# A helical minibinder against a SixA family phosphatase

## The covered surface

The surface at issue is a strongly basic pocket ringed by loops, on a SixA phosphatase family protein from Hyphomicrobium. The binder is a 72-residue chain with three helices. All structures and outcomes here are computed, not measured; the binding effects are plausible, but they remain predictions.

Target sequence: MLTLSLLRHAKSSWANPELDDHERPLAKRGVRAIPAVAKFIRQEKLRPDLVLCSDAMRTRATLALLLAELGPPTPRVIYDPDLYLAAPGAIRSALAKLNDTATHVLVVGHNPGLHALALELVGEADRKLLAAMAQEFPTAAYAVFSFDVASWKDVKSASGHLEHFTTPRRLGT

Starting binder sequence: QENEEDEEEELLRFYNRFERYAAFFIRRAENNDGSDPEAYRKFMRLFERLDDRYEEFVEEKGLDDDDEDEDQ

Modelled complex:
Amino acid sequence: MLTLSLLRHAKSSWANPELDDHERPLAKRGVRAIPAVAKFIRQEKLRPDLVLCSDAMRTRATLALLLAELGPPTPRVIYDPDLYLAAPGAIRSALAKLNDTATHVLVVGHNPGLHALALELVGEADRKLLAAMAQEFPTAAYAVFSFDVASWKDVKSASGHLEHFTTPRRLGT
Amino acid sequence: QENEEDEEEELLRFYNRFERYAAFFIRRAENNDGSDPEAYRKFMRLFERLDDRYEEFVEEKGLDDDDEDEDQ
């Protein structure tokens, strides 16, 4: 069984229009949301073995803050420029290329590709949980899927069980 | 009181239309022979900016409700 977690970066700042989009930092409200997501991960025992993270400033910063809140043990991290504003196919390609023993992979990325991927993967879900995820995938939204396969290349559309979906609002922030 | 449910429905319809528009561009990018990758990424940057403004709108509605409750 493999576990896939999807995390959209925390809220980012538009305050400096001179920055390239790739370099936009987190907003203060975004930073404040991360401890609640980390608490949820700890409580549900959802620590990843491996992280695939877009190389944008906002995804890197989200991950750095998340890992600081989680504390050791620290997963291995791969920063992948192909995940920056990636469509679902690029994210699936990155997963399929994993020749790795990691059984829980966290992807830190961007919408709309991350939201679209989450919806593509659902095969089985609680109806209310799926409805909540279908309505929105806001900044710092967090979804967890399980797949009854042995290899990441065998993860297919409509084959995941949606185990968790939460957002900063659902966590009370 | 019925207006709160109507507002939630309108926000949901707005968000769903926006997501469906994005889904159209994703499908074109993934199925495409001839799609412009720069055009796709330009749209995705615009999408993220608009999506961020939608989140701010939703948050401001919550704050407005909290402020009104202080008169209780």

In the target, Arg8, His9, Lys11, Arg29 and Arg58 supply the pocket's basic character, and Trp14 and Asp21 lie close by. One rim is the loop from Tyr84 to Ala90, with Asn111, Pro112 and Gly113 beside it. Another holds Pro138, Thr139 and Arg169. The model places the starting binder with no confidence, so its contacts cannot be described.

## Helix 2 over the basic pocket

The first step combines E30K + R45K + E55V + V58Y, one replacement on helix 1 and three on helix 2. It ranks worse than the starting design, which remains the parent sequence. Neither version has a trustworthy placement, so contacts cannot explain the result.

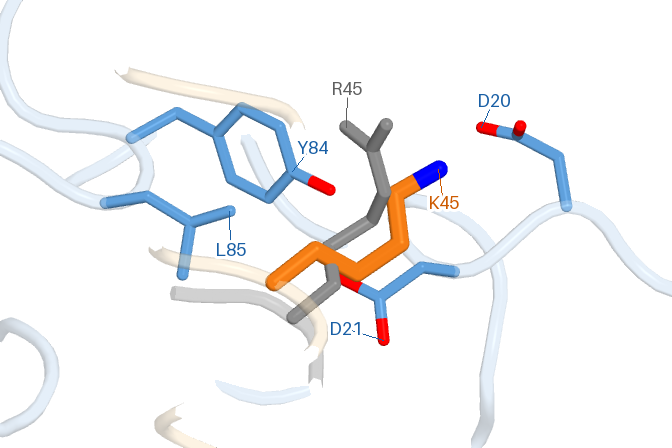
Close-up of R45K, with the old side chain gray, the new one orange, and the target's Asp20, Asp21, Tyr84 and Leu85 blue. Each close-up shows one of several predicted models, with close polar atoms joined by dashes; the discussion ignores those that don't recur across predictions.

The next step is D33G + E48Q + E56D + D66A. It is predicted to bind better and becomes the parent sequence. A confident placement now appears: on helix 2, Gln48 packs against the target's Trp14 and Leu85 and hydrogen-bonds to Arg58 and the backbone of Asn111, while Asp56 forms salt bridges with Lys11 and Arg29. Gly33 and Ala66 have no steady contact. Acid against base probably helps at 56, though the four changes are not separated.

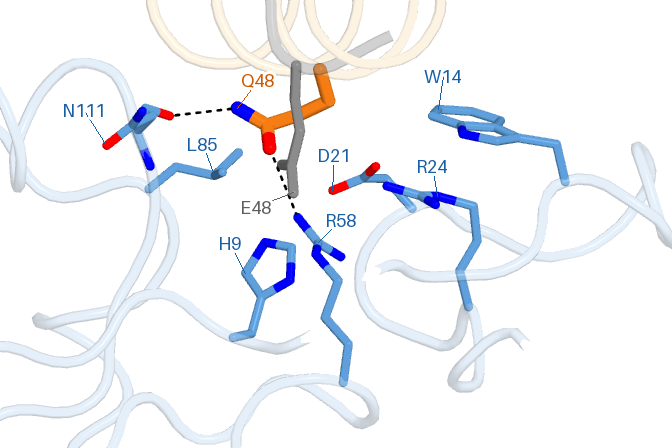
Close-up of E48Q, with the target's Trp14, Arg58, Leu85 and Asn111 among the residues drawn.

D51F + E68D follows, and it ranks far worse; the parent sequence stays. In the parent, Asp51 on helix 2 forms a salt bridge with the target's Arg8, while Glu68 on helix 3 touches nothing steadily. The new version has no reliable placement. Phenylalanine carries no charge to pair with Arg8, a likely part of the loss.

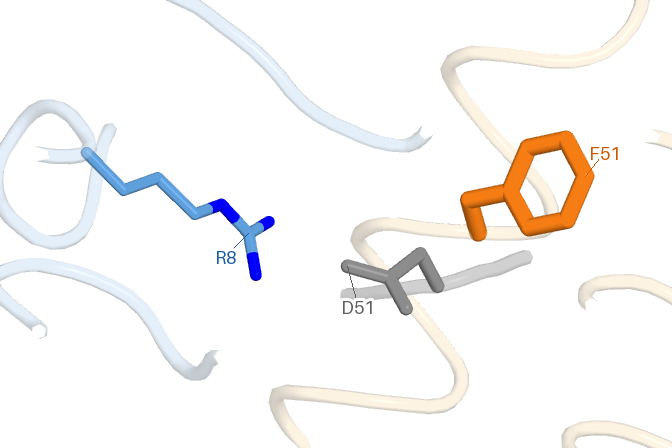
Close-up of D51F, with the target's Arg8.

A step of E30M + F47V + D51E + D56Y is much less likely to bind, by the model, and is not carried forward. The parent's Glu30, on helix 1, packs on the target's Ala87 and hydrogen-bonds to the backbone of Gly89; Phe47 packs on Asn111 and Pro112; Asp51 and Asp56 pair with the basic residues already described. Confidence in the placement disappears. Tyrosine's lack of negative charge at 56 may contribute, but the step cannot isolate it.

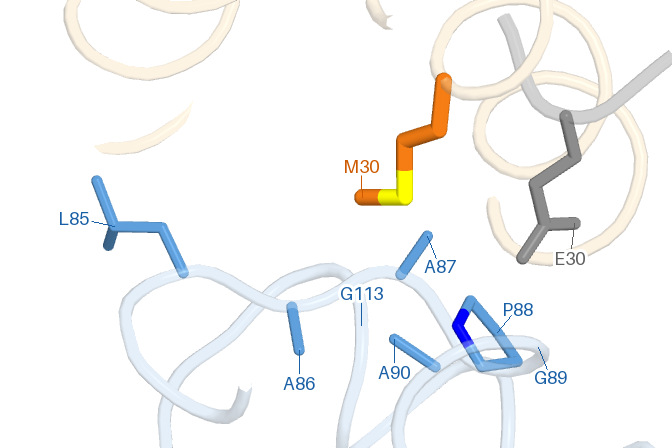
Close-up of E30M, laid onto the earlier design's pose, with target residues from Leu85 to Ala90 and Gly113.

## Around Tyr84, Pro88 and Pro112

E9R + I26M + F47Y + D65A gives a better predicted binder, and the parent sequence is updated. On helix 1, Ile26 packs on the target's Pro88 and Pro112; Met26 also reaches Ala87 and Gly113, perhaps because its side chain is longer. Tyr47 keeps the contacts of Phe47 with Asn111 and Pro112. Ala65 gives up a salt bridge to Arg169, and residue 9 has no steady contact before or after.

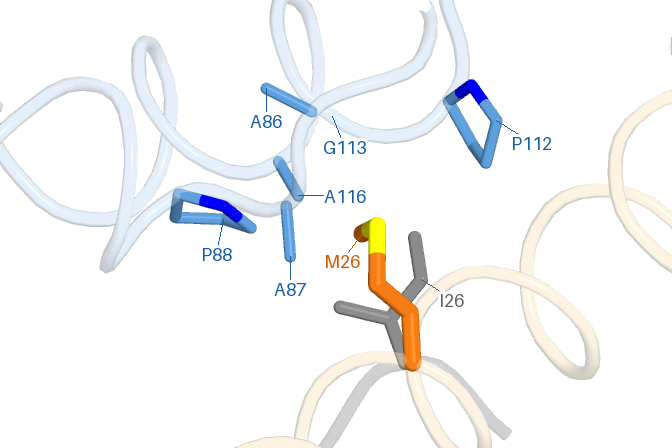
Close-up of I26M, with the target's Ala87, Pro88, Pro112 and Gly113 among the residues drawn.

With A39G + R45Q, both on helix 2, the design again ranks better and becomes the parent sequence. Arg45 packs on the target's Asp21; Gln45 does too, and adds a hydrogen bond to Tyr84, a plausible gain for a polar amide. Residue 39 touches nothing steadily in either version. Elsewhere, Gln48 moves its packing from Trp14 to Asp21, the backbone of Asp52 hydrogen-bonds to Lys11, and Glu59 packs on Arg29.

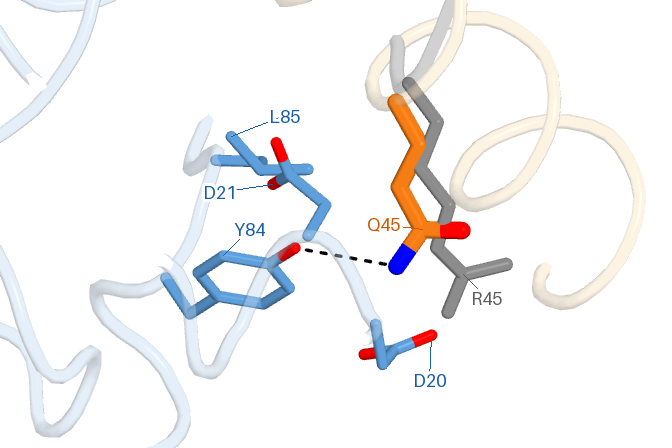
Close-up of R45Q, with the target's Asp20, Asp21, Tyr84 and Leu85.

E19M + R27Y, on helix 1, ranks worse, so the parent sequence stands. Glu19 hydrogen-bonds to the target's His115, which methionine's side chain is poorly suited to do; residue 27 has no steady contact either way. Glu30 also loses its packing on Ala87, Gln48 its packing on Asp21, and Asp52 its backbone bond to Lys11. Which replacement matters more is unresolved.

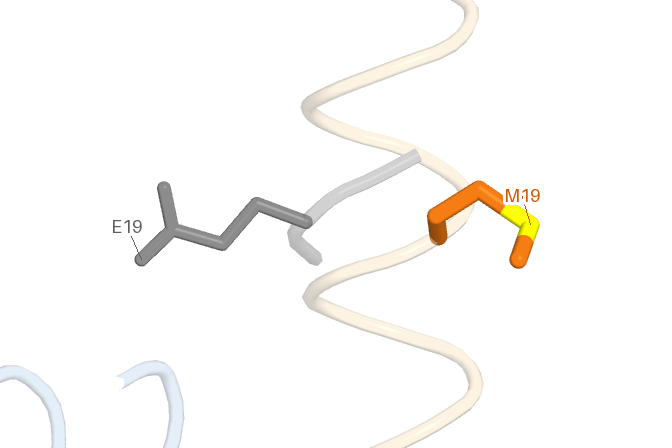
Close-up of E19M, with the old binder laid onto the new pose and no target residue near enough to be drawn.

In E19Q + A23P + R27A + Y47F, three replacements fall on helix 1 and one on helix 2. The result is a poorer predicted binder, and the parent sequence is retained. Gln19 lacks the bond to the target's His115, Phe47 loses Asn111 and Pro112, and Glu30 loses Ala87 and Gly89. Asn32 gains hydrogen bonds to the backbones of Asp82 and Ala87. Proline often disturbs a helix, so A23P may be partly responsible.

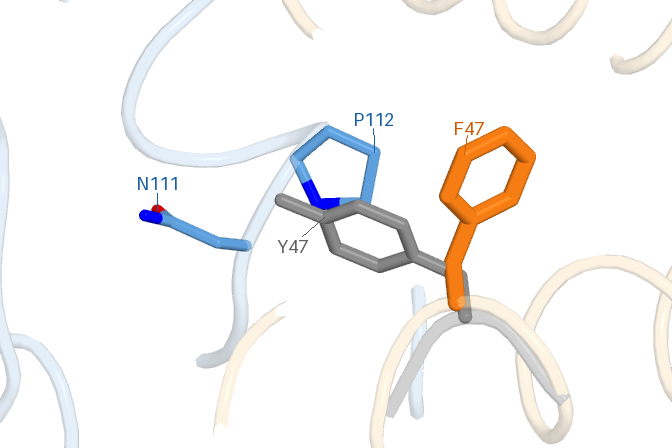
Close-up of Y47F, with the target's Asn111 and Pro112.

## From Lys11 to Arg29

The step A23G + Y40F + D52L ranks far worse and leaves the parent sequence unchanged. The parent's Tyr40 hydrogen-bonds to the backbones of the target's Leu85 and Ala87. Its Asp52 forms salt bridges with Lys11 and Arg24 and both bonds to and packs on Trp14. No dependable placement survives. Phenylalanine lacks tyrosine's hydroxyl and leucine lacks aspartate's charge, so lost polar contacts are a reasonable suspicion.

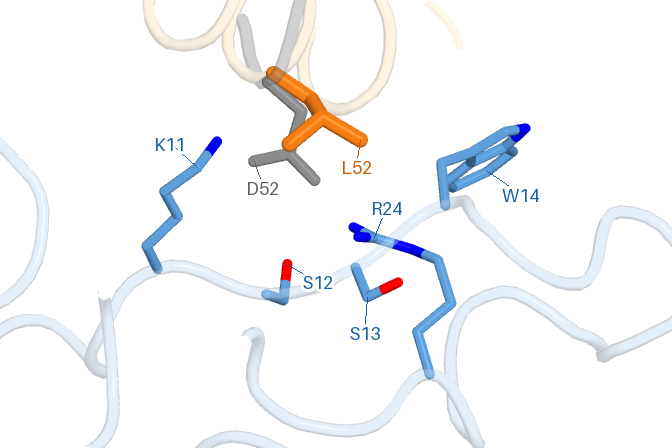
Close-up of D52L, with the target's Lys11, Ser12, Ser13, Trp14 and Arg24.

N16H + R49W + E59L leaves the predicted binding about the same, and the parent sequence is kept. Residue 16 only grazes the target's Gln135 in both versions, and Trp49 packs on Trp14 as Arg49 does. Leu59 still packs on Arg29 but gives up the salt bridge that Glu59 makes. The retained packing may offset that loss.

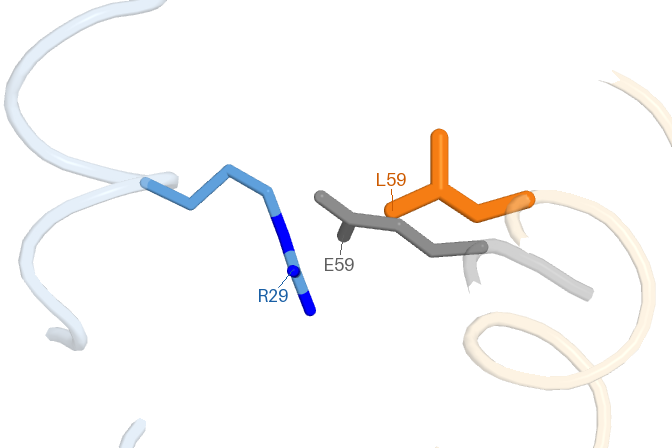
Close-up of E59L, with the target's Arg29.

## The loop from Tyr84 to Ala90

R27A + R41E is predicted to bind worse, and the parent sequence remains. On helix 2, Arg41 packs on the target's Tyr84, whereas Glu41 has no steady contact, possibly because its side chain is shorter. Glu30 loses Ala87 and the backbone of Gly89, and Gln45 its bond to Tyr84. Residue 27 touches nothing steadily before or after.

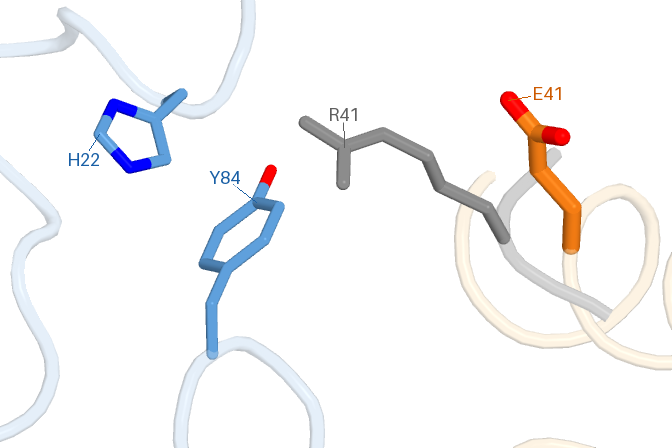
Close-up of R41E, with the target's His22 and Tyr84.

Next comes E30D + D64K + D69E, which ranks worse and is set aside. Asp30 no longer meets the target's Ala87 or Gly89; being shorter than glutamate, it may not reach them. Lys64, in the loop before helix 3, loses the packing of Asp64 on Arg169, and residue 69 is without steady contact throughout. New bonds from Asn32 to the backbones of Asp82 and Ala87 do not bring a better rank.

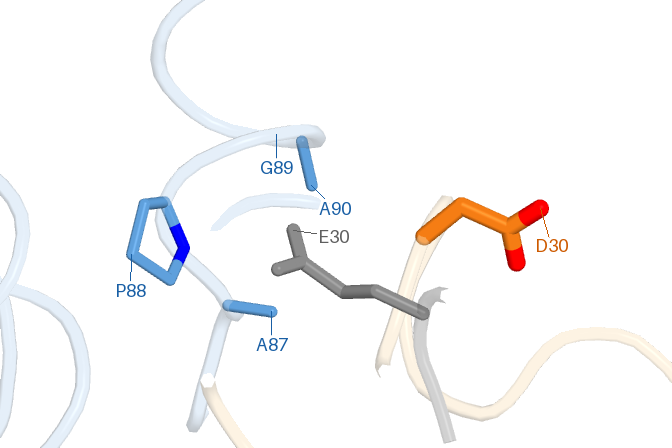
Close-up of E30D, with the target's Ala87, Pro88, Gly89 and Ala90.

## Toward Thr139 and Arg169

E19S + Q45N + E55Q + E59N is less likely to bind, by the model, so the parent sequence holds. Glu55 forms a salt bridge with the target's Arg8 and bonds to Thr139; Gln55 only packs on Pro138. Asn59 loses the salt bridge to Arg29, Asn45 the bond to Tyr84, and Ser19 the bond to His115. Replacing two acids with neutral amides probably weakens the pairing with arginine, though four changes are mixed here.

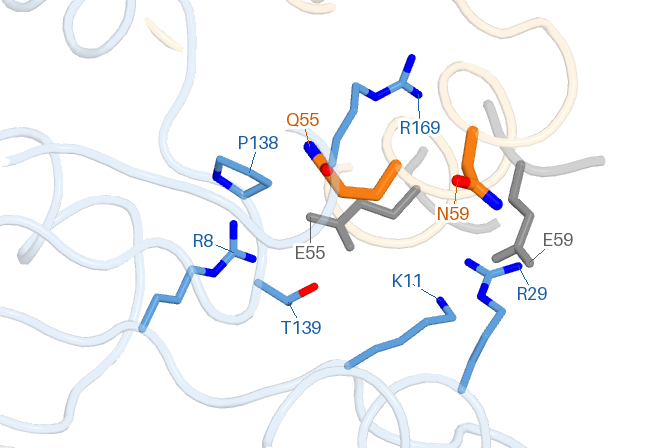
Close-up of E55Q and E59N, with the target's Arg8, Arg29, Pro138, Thr139 and Arg169 among the residues drawn.

E19M + F24D + D64T ranks better and becomes the parent sequence. Met19 gives up the bond to the target's His115, residue 24 has no steady contact in either version, and Thr64 merely brushes Gln135 and Arg169, where Asp64 packs on the latter. Gln48 returns from Asp21 to Trp14, while Asp52 loses its backbone bond to Lys11. These contacts do not explain the gain.

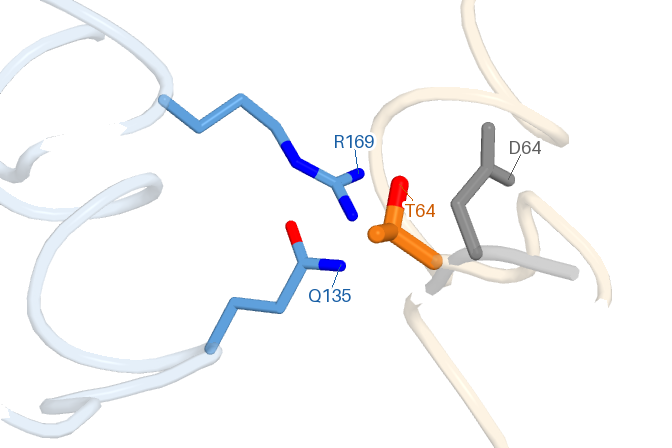
Close-up of D64T, with the old binder laid onto the new pose and the target's Gln135 and Arg169.

F14A + Y15F + Y47F is a far poorer predicted binder, and the parent sequence is retained. Residues 14 and 15, on helix 1, have no steady contact with the target before or after; Phe47 keeps Pro112 but loses Asn111. That small change hardly accounts for so large a drop. Removing the bulky ring at 14 may weaken the binder's own packing.

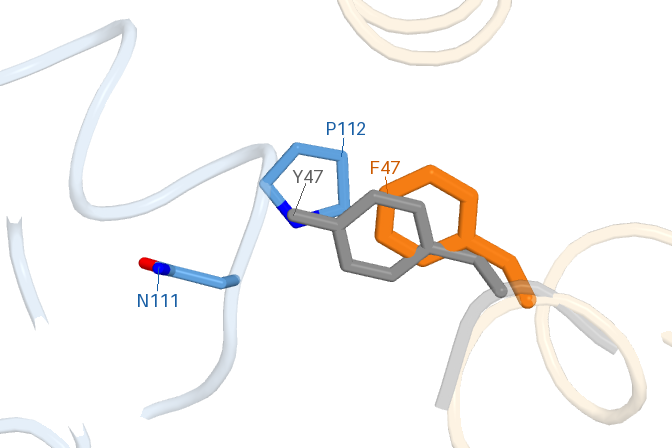
Close-up of Y47F, with the target's Asn111 and Pro112.

Y40I + E55A + A65M + A66L ranks far worse, and the parent sequence is unchanged. Tyr40 bonds to the backbones of the target's Leu85 and Ala87, and Glu55 bonds to Thr139 and packs on it and Pro138. Alanines 65 and 66 only graze Gln135. The model finds no placement it trusts. Isoleucine and alanine side chains cannot form hydrogen bonds, a likely contributor.

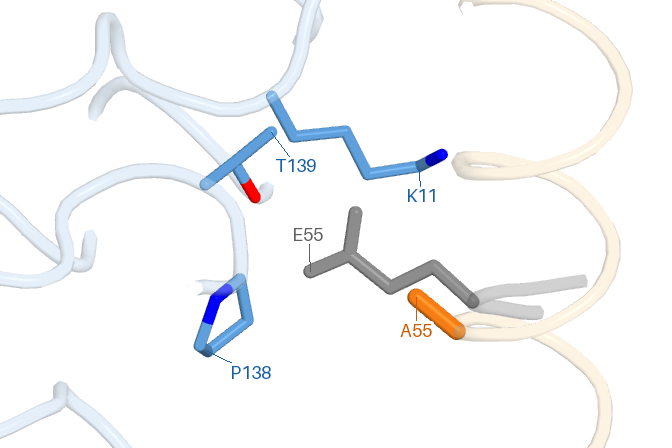
Close-up of E55A, with the target's Lys11, Pro138 and Thr139.

That was the last step. The overall best is the sequence reached with E19M + F24D + D64T, which ranks far better than the starting design and has a confident predicted interface.

Final binder sequence: QENEEDEERELLRFYNRFMRYAADFMRRAENNGGSDPEGYRKFMQLYQRLDDRYEDFVEEKGLTAADEDEDQ

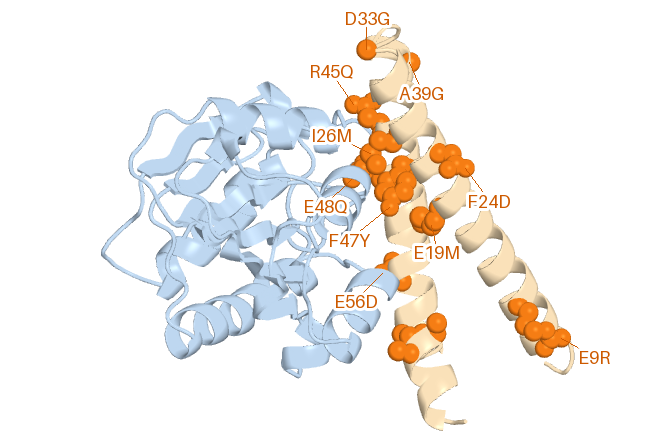
The whole final complex, with the target pale blue, the binder pale orange, and side chains that differ from the start as orange spheres.

## What this target wants from a binder

The predictions favor a helix 2 lined with acids over the basic pocket: Asp51 for the target's Arg8, Asp52 for Lys11 and Trp14, Asp56 for Lys11 and Arg29, and Glu55 for Thr139. Neutral replacements at these positions appear only in steps that rank worse or far worse, always alongside other changes. Even D51E sits in a failing combination, so charge alone may not suffice. Position 59 seems more tolerant: leucine came with no change, asparagine with a decline.

Along the Tyr84 to Ala90 loop, the favored residues are Tyr40, whose hydroxyl phenylalanine and isoleucine lack, Arg41 on Tyr84, and Gln45. Glu30 is best left alone, since lysine, methionine and aspartate all came with losses. Met26 and Tyr47 suit the surface around Pro112, and Gln48 joins Trp14, Leu85, Arg58 and Asn111.

The bond from Glu19 to His115 looks dispensable, because E19M occurs in both a worse and a better step. Changes away from the interface still deserve caution: every step altering Arg27 ranks worse, though that residue has no steady contact. Most steps mix several replacements, so these remain leanings to be tested one change at a time.